Fitting a helical minibinder to a beta flower domain

How does a small protein grip a surface that mixes oily side chains with charged ones? Here the site offers a tryptophan, leucine and isoleucines close to arginines and acidic residues, so a binder must bury nonpolar surface without stranding polar groups. The target is a 4-fold beta flower domain-containing protein from Bacteroidota. Every structure and binding outcome here is computed, and none is measured.

Target sequence: MNALLDKSAKAIAYLNNNIITLPEGYVAGVILGHCVFGRSGSVVGKLFDQTLYATNGEIIARLQIQTTKETGNTDLMRRQAWELIQIIKDHQCPWIIPQNKWSVQSITTLLN

Starting binder, 64 residues: QMSKKNKELFDKLMKKYKELLKSKKKSLSEAKKEFGKEFMDSGPDLDMAFYAKRKMKRIEKELQ

Folding the sequences together gives this model.
Amino acid sequence: MNALLDKSAKAIAYLNNNIITLPEGYVAGVILGHCVFGRSGSVVGKLFDQTLYATNGEIIARLQIQTTKETGNTDLMRRQAWELIQIIKDHQCPWIIPQNKWSVQSITTLLN
Amino acid sequence: QMSKKNKELFDKLMKKYKELLKSKKKSLSEAKKEFGKEFMDSGPDLDMAFYAKRKMKRIEKELQ
């Protein structure tokens, strides 16, 4: 399972098959290409260089890639991802300039 | 950009959606939920789900 780690290397979310889930087990976002869409269907960030960036360029998380993949997405998670995709209006991904600074906001607030 | 196999799966699923709507056995809301589950379980990539959304709207308008 691929973990999204905060600056203290604590797992704050998980990424499997381009679906971002919170530790509580529900979907917080989806990734189409490199663009991250939040629960509102709006672009909330970008994933590149194993780093999840917010739209202002601040770091939300670092991706920890697992060499042994576990099947992590449940039927509920796949259904929630489908519903999120249904509300996406615009798939244009903005240019993001990395700020080399960690966000002070929670991942839940940033992906909402 | 889809492989030939993924495009065939996508087209098959879209045809199934069209037939599901033409049968009129379910409300549109029920049909979309049922199809969404089948689509996500059948293995097209998540990017293809976005394209499926657009094609479904076209099919819905066509059958109006």

In the starting model, the binder's second helix lays Phe35, Phe39 and Met40 against target Trp82, while its Asp41 pairs with target Arg78. From the third helix, Leu46 and Phe50 cover a patch including target Val30, Leu32 and Ile85, and Lys53 hydrogen-bonds to the target backbone. Each step mutates the incumbent, meaning the best design so far, and is judged against it.

1. Is the F35M+A52S variant likely to gain or lose affinity for the target? Prediction: it is likely to lose a great deal. Binder Phe35 rests on target Trp82 and Ala52 grazes it, but neither replacement keeps a steady contact. The binder shifts, and its Leu46 leaves target Asn18 and Val30. Trading an aromatic ring for a flexible chain may loosen the seat around the tryptophan, though the serine could also be responsible. The starting design stays.

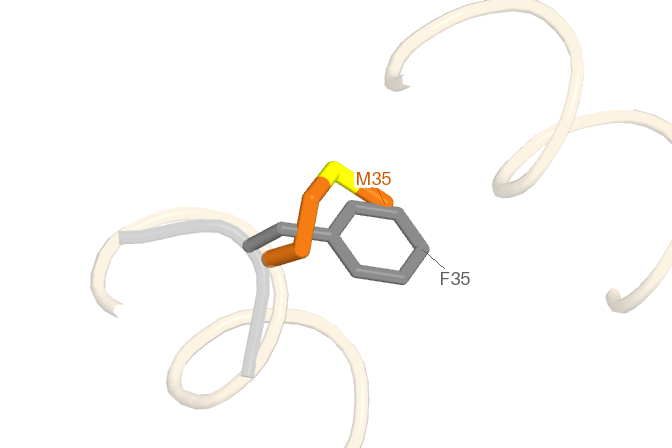
F35M, with the old binder laid onto the new pose and the old side chain gray, the new one orange and target residues blue in all close-ups, though none is near enough to draw here. These views use one predicted model apiece and draw its polar contacts as dashes; a bond that most other predictions lack is treated as absent in the text.

2. Is the D41E+L46F version a better binder than the incumbent? Prediction: no, it is a much poorer one. Binder Glu41 loses the aspartate's salt bridge to target Arg78 while staying near the like charge of target Asp75. Phe46 touches more than leucine does, adding target Ile19, Leu32 and Ala81. Wider contact need not mean a better fit, but this pair cannot show which mutation is at fault. Neither is kept.

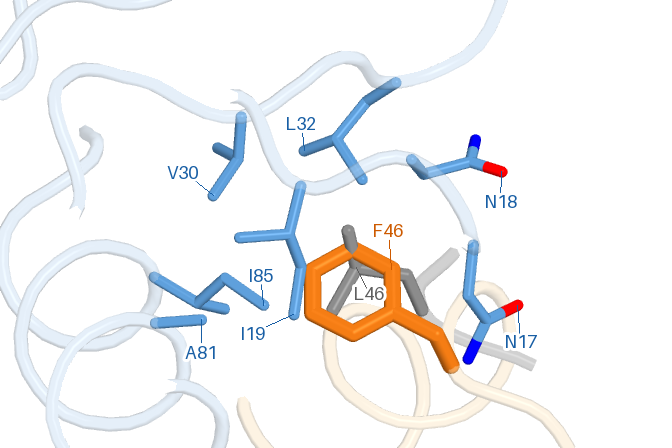
L46F among target Asn18, Ile19, Val30, Leu32, Ala81 and Ile85.

3. Does M40W+A49M raise binding? Prediction: it doesn't; it lowers it sharply. In the incumbent, Met40 lies against target Arg78 and Trp82, and Ala49 against target Trp82 and Ile85. The variant has no reliable docked arrangement, so its contacts cannot be read. Both mutations add bulk beside the tryptophan, making crowding a plausible cause. Both are dropped.

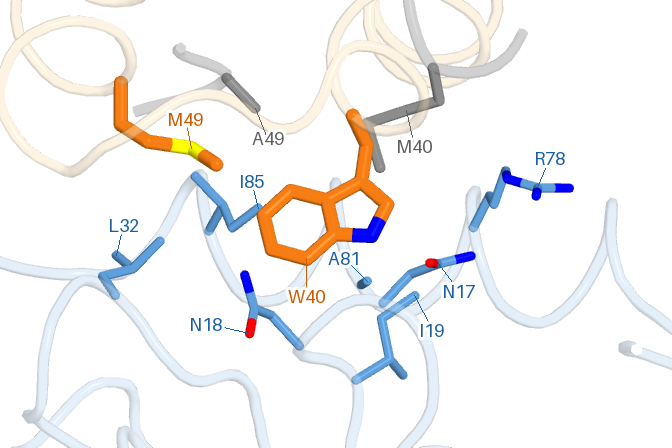
M40W+A49M with target Ile19, Leu32, Arg78, Ala81 and Ile85.

4. What is the net effect of A52D on binding? Prediction: a large net loss. Binder Ala52, in the third helix, only brushes target Trp82, yet with aspartate there the model cannot place the binder with confidence. A carboxylate is costly to strip of water and probably suits the edge of an aromatic contact poorly. Alanine stays.

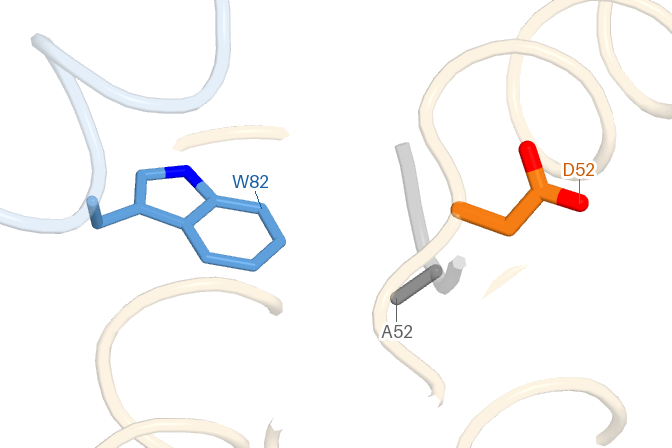
A52D beside target Trp82, with the variant laid onto the earlier design's pose.

5. Is it true that the K53R variant binds more poorly than the incumbent? Prediction: no, it binds more strongly. Like lysine, binder Arg53 hydrogen-bonds to the backbone of target Ile85 and Ile88 and leans on Gln86. It also packs against both isoleucines and forms a salt bridge with target Asp90. Its broad guanidinium group seems well suited to the place where the target helix ends and exposes backbone carbonyls. Although the bridge from binder Asp41 to target Arg78 disappears, K53R is carried forward.

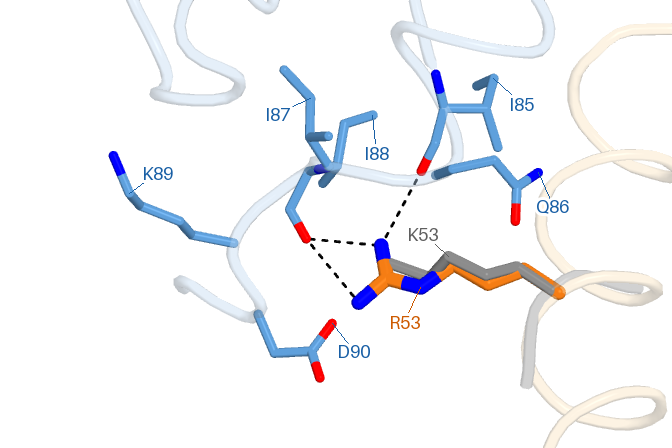
K53R with target Ile85, Gln86, Ile88 and Asp90.

6. Is R53Q likely to gain or lose affinity? Prediction: likely neither; affinity probably holds. Binder Gln53 gives up the bridge to target Asp90 but hydrogen-bonds to the backbone of target Ile85, Gln86 and Ile88. Elsewhere, binder Asp41 regains target Arg78. A neutral amide doing about as well suggests that donating hydrogen bonds matters more here than charge. The incumbent keeps Arg53.

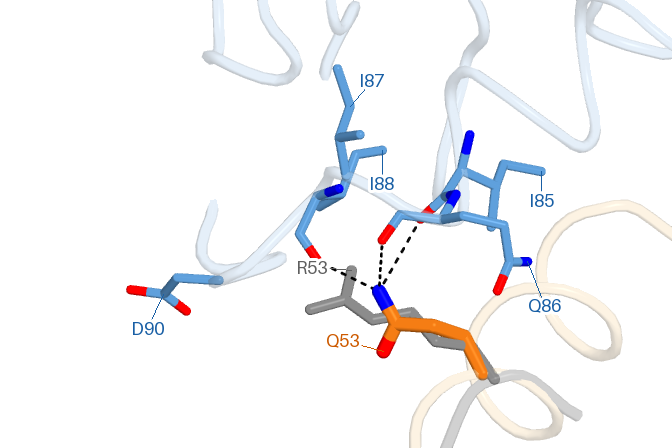
R53Q with target Ile85, Gln86, Ile88 and Asp90.

7. Does L46N make a better binder than the incumbent? Prediction: no, a far poorer one. Binder Leu46, in the third helix, nestles against target Asn18, Ile19 and Val30. Asparagine leaves that patch, touching target Phe37 and hydrogen-bonding to the backbone of target His91. The new bond apparently cannot repay the lost nonpolar packing, so leucine stays.

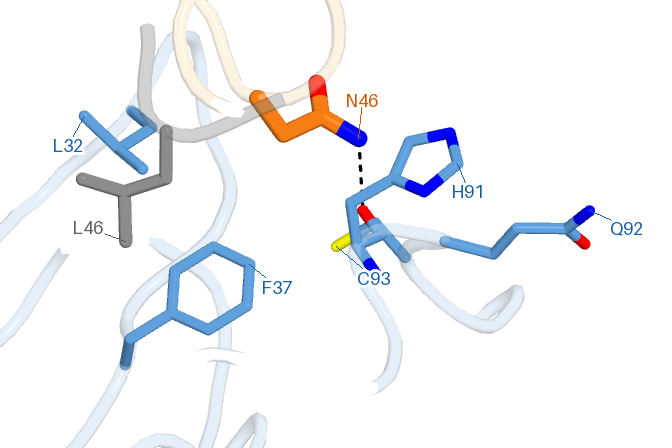
L46N near target Leu32, Phe37 and His91, with the old binder laid onto the new pose.

8. Does L46Y+F50S raise binding? Prediction: it doesn't; it lowers it greatly. The incumbent's Leu46 covers target Ile19 and Val30, and its Phe50, a helical turn away, covers target Leu32, Ile85 and Ile88. No trustworthy complex emerges for the variant. Tyrosine brings a rigid ring and a hydroxyl while serine removes a large nonpolar surface, and either could spoil this patch. The pair is discarded.

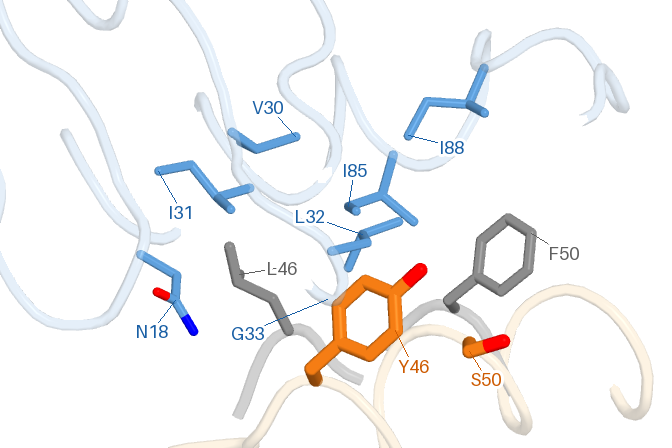
L46Y+F50S near target Asn18, Val30, Leu32, Ile85 and Ile88, with the variant laid onto the earlier design's pose.

9. What net effect does K32R have on binding? Prediction: essentially none. Binder position 32, in the second helix, only skims target Trp82 with either side chain. Exchanging one long cation for another at the margin changes little, although binder Asp41 recovers target Arg78 and binder Ala52 slips off the tryptophan. Lys32 remains.

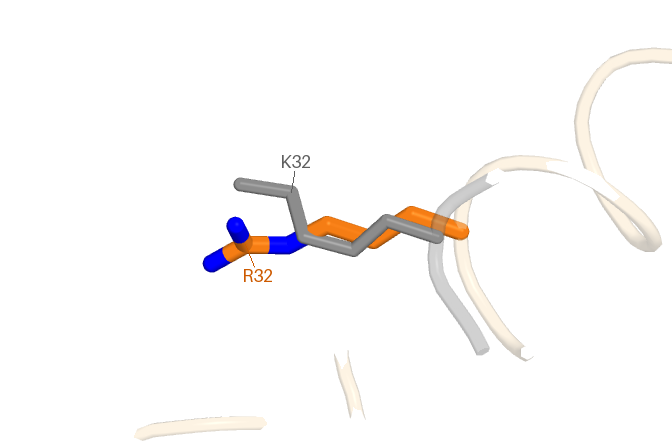
K32R, with no target residue close enough to be drawn.

10. Is it true that I59V binds the target more poorly than the incumbent? Prediction: no, it binds more strongly. Neither isoleucine nor valine at this third-helix position makes steady contact with the target. Elsewhere, binder Lys32 gains a backbone hydrogen bond with target Trp82, while binder Phe39 loses touch with that residue. The smaller side chain may let the binder's helices settle differently, but the contacts do not really explain the result. I59V joins K53R in the incumbent.

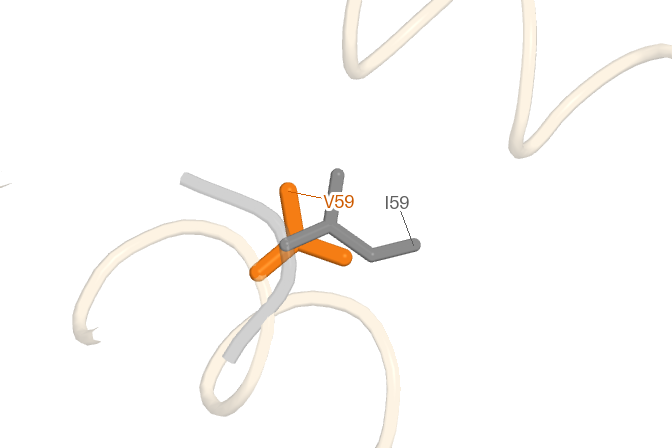
I59V, with no target residue close enough to be drawn.

11. Is K37R likely to gain or lose affinity? Prediction: probably neither; affinity holds. Binder Lys37, in the second helix, lies along target Arg79 with the two positive charges close together. Arginine keeps the packing without that close approach of charges, yet brings no clear benefit. Either long, basic side chain seems acceptable, and Lys37 stays.

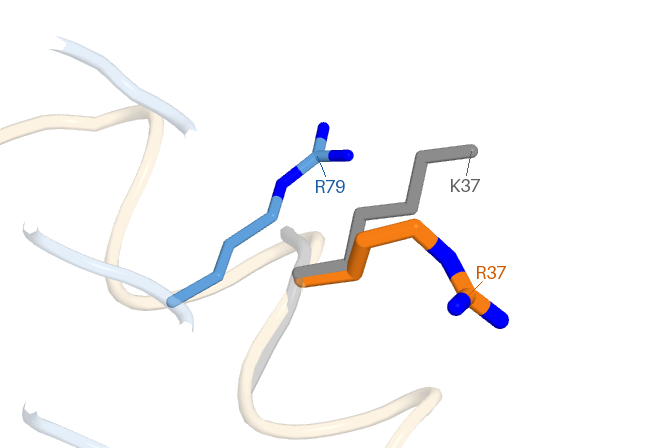
K37R beside target Arg79.

12. Is the D41N version a better binder than the incumbent? Prediction: no, they are on par. In the current model, binder Asp41 forms a salt bridge with target Arg79 but also sits near target Asp75. Asparagine gives up both the attraction and the repulsion, only grazing target Asp75 and Arg78. The two effects may roughly cancel. The mutation is not adopted.

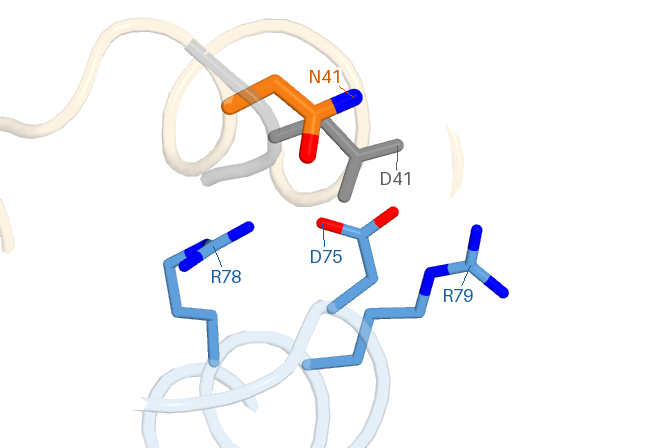
D41N near target Asp75, Arg78 and Arg79.

13. Does L46F on its own raise binding? Prediction: it doesn't; it lowers it substantially. Binder Phe46 loses leucine's contacts with target Asn18, Ile19 and Val30 and rests on target Leu32 instead. Being nonpolar is evidently not enough, and the flat, rigid ring probably has the wrong shape. This mutation may also account for step 2, although the incumbent has changed since then. Leucine is retained.

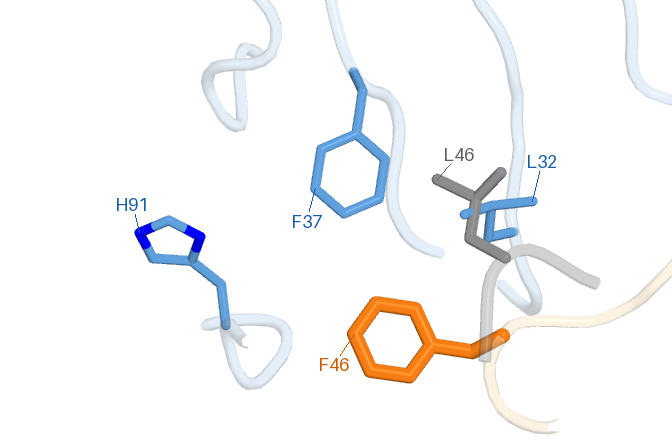
L46F near target Leu32, Phe37 and His91, with the old binder laid onto the new pose.

14. What is the net effect of R53L on binding? Prediction: a heavy net loss. Binder Leu53 packs against target Trp82, Ile85 and Gln86, but its side chain cannot make arginine's hydrogen bonds to the backbone of target Ile85 and Ile88. Lysine, arginine and glutamine all make them, which points to a need for a donor here. Arg53 stays.

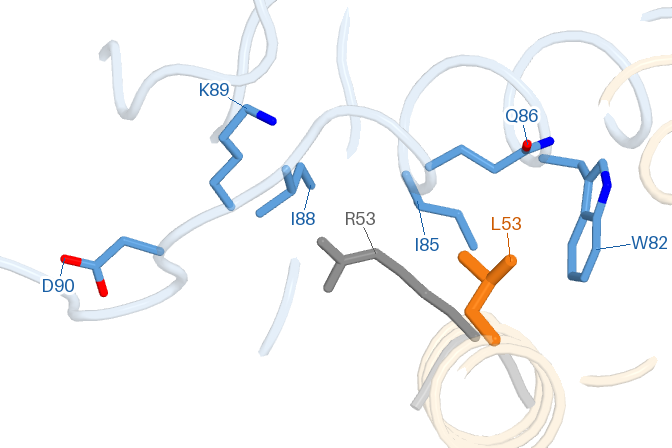
R53L with target Trp82, Ile85, Gln86, Ile88 and Asp90.

15. Is it true that the L46R variant binds more poorly than the incumbent? Prediction: yes, far more poorly. Binder Arg46 abandons target Asn18, Ile19 and Val30 for target Leu32 and His91, hydrogen-bonding to the histidine's backbone. The whole binder moves, and its Ala49 comes off target Trp82. As with asparagine, a polar group appears to find its partner outside the patch that leucine fills. The incumbent is unchanged.

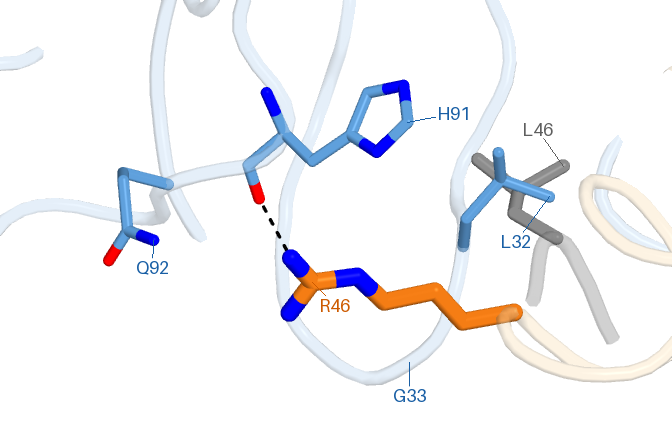
L46R near target Leu32, Gly33 and His91, with the old binder laid onto the new pose.

16. Is K32R+M40Q likely to gain or lose affinity? Prediction: it is likely to lose much of it. The incumbent's Lys32 has a backbone hydrogen bond with target Trp82, while its Met40 packs on that ring and has a backbone hydrogen bond with target Arg78. The variant finds no dependable docking position. Since K32R alone is neutral in step 9, suspicion falls on putting a polar amide against the tryptophan, though that step uses an earlier incumbent. Neither mutation is kept.

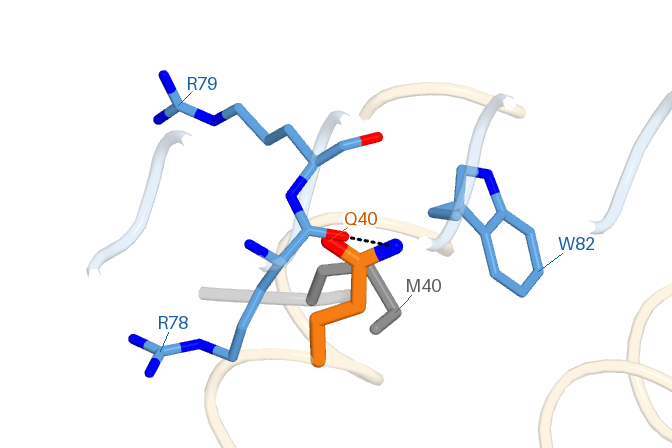
M40Q with target Arg78, Arg79 and Trp82.

17. Does D41S+L46M make a better binder than the incumbent? Prediction: yes, it is the better binder. Binder Met46 keeps leucine's contacts with target Asn18, Ile19 and Val30 and extends to Ala81 and Ile85, perhaps because an unbranched chain can bend to fit. Ser41 sheds both the repulsion from target Asp75 and the bridge to target Arg79. Binder Lys33 also gains a salt bridge with target Glu83. Neither mutation is tested alone, so the credit belongs to the pair, and both are carried forward.

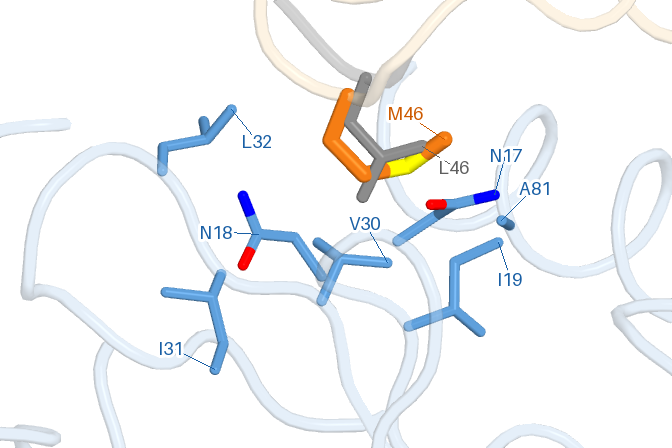
L46M among target Asn18, Ile19, Val30, Leu32 and Ala81.

18. Does K37M raise binding? Prediction: it doesn't; it lowers it markedly. Binder Met37 still lies against target Arg79 and adds target Asp75, but the bridge between binder Lys33 and target Glu83 is lost. Given that arginine is tolerated here, this charged edge may prefer a water-friendly tip to a nonpolar one, though the contacts explain the size of the loss only partly. Lys37 stays.

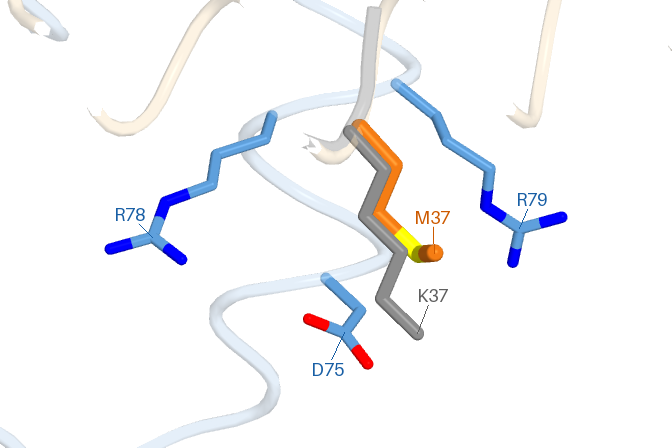
K37M near target Asp75, Arg78 and Arg79, with the old binder laid onto the new pose.

The best design overall comes from step 17 and carries D41S+L46M+K53R+I59V. It is predicted to bind far better than the starting design, and its interface is modelled with confidence.

Final binder: QMSKKNKELFDKLMKKYKELLKSKKKSLSEAKKEFGKEFMSSGPDMDMAFYARRKMKRVEKELQ

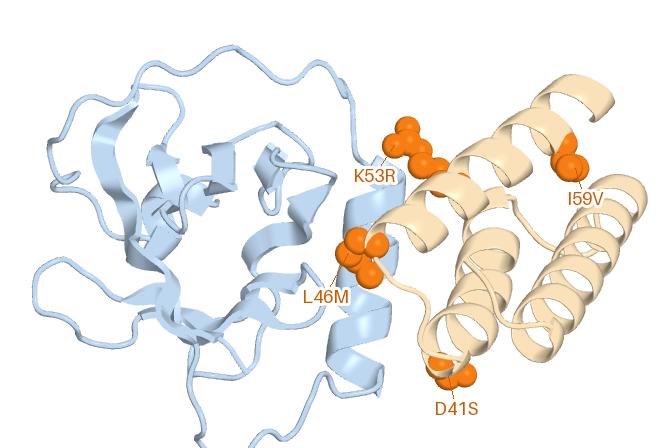
The final complex, with the target pale blue, the binder pale orange and the side chains that differ from the start shown as orange spheres.

What does this target want from a binder? The predictions favor a close, nonpolar collar around target Trp82, supplied by binder Phe35, Met40, Ala49, Ala52 and Met56. Variants adding bulk or polarity there all fare badly, although only A52D is tested alone. Over the patch formed by target Ile19, Val30, Leu32 and Ile85, they favor leucine or methionine at binder position 46, alongside Phe50. Aromatic, polar and charged replacements at 46 are best avoided.

At binder position 53, the predictions favor a long hydrogen-bond donor, arginine or glutamine, for the backbone of target Ile85 and Ile88, and they disfavor leucine. On the charged edge, they favor lysine or arginine over methionine at binder position 37, while position 41 needs no charge. The best model also pairs binder Lys33 with target Glu83 and has valine at binder position 59, away from the interface, where its predicted benefit remains unexplained.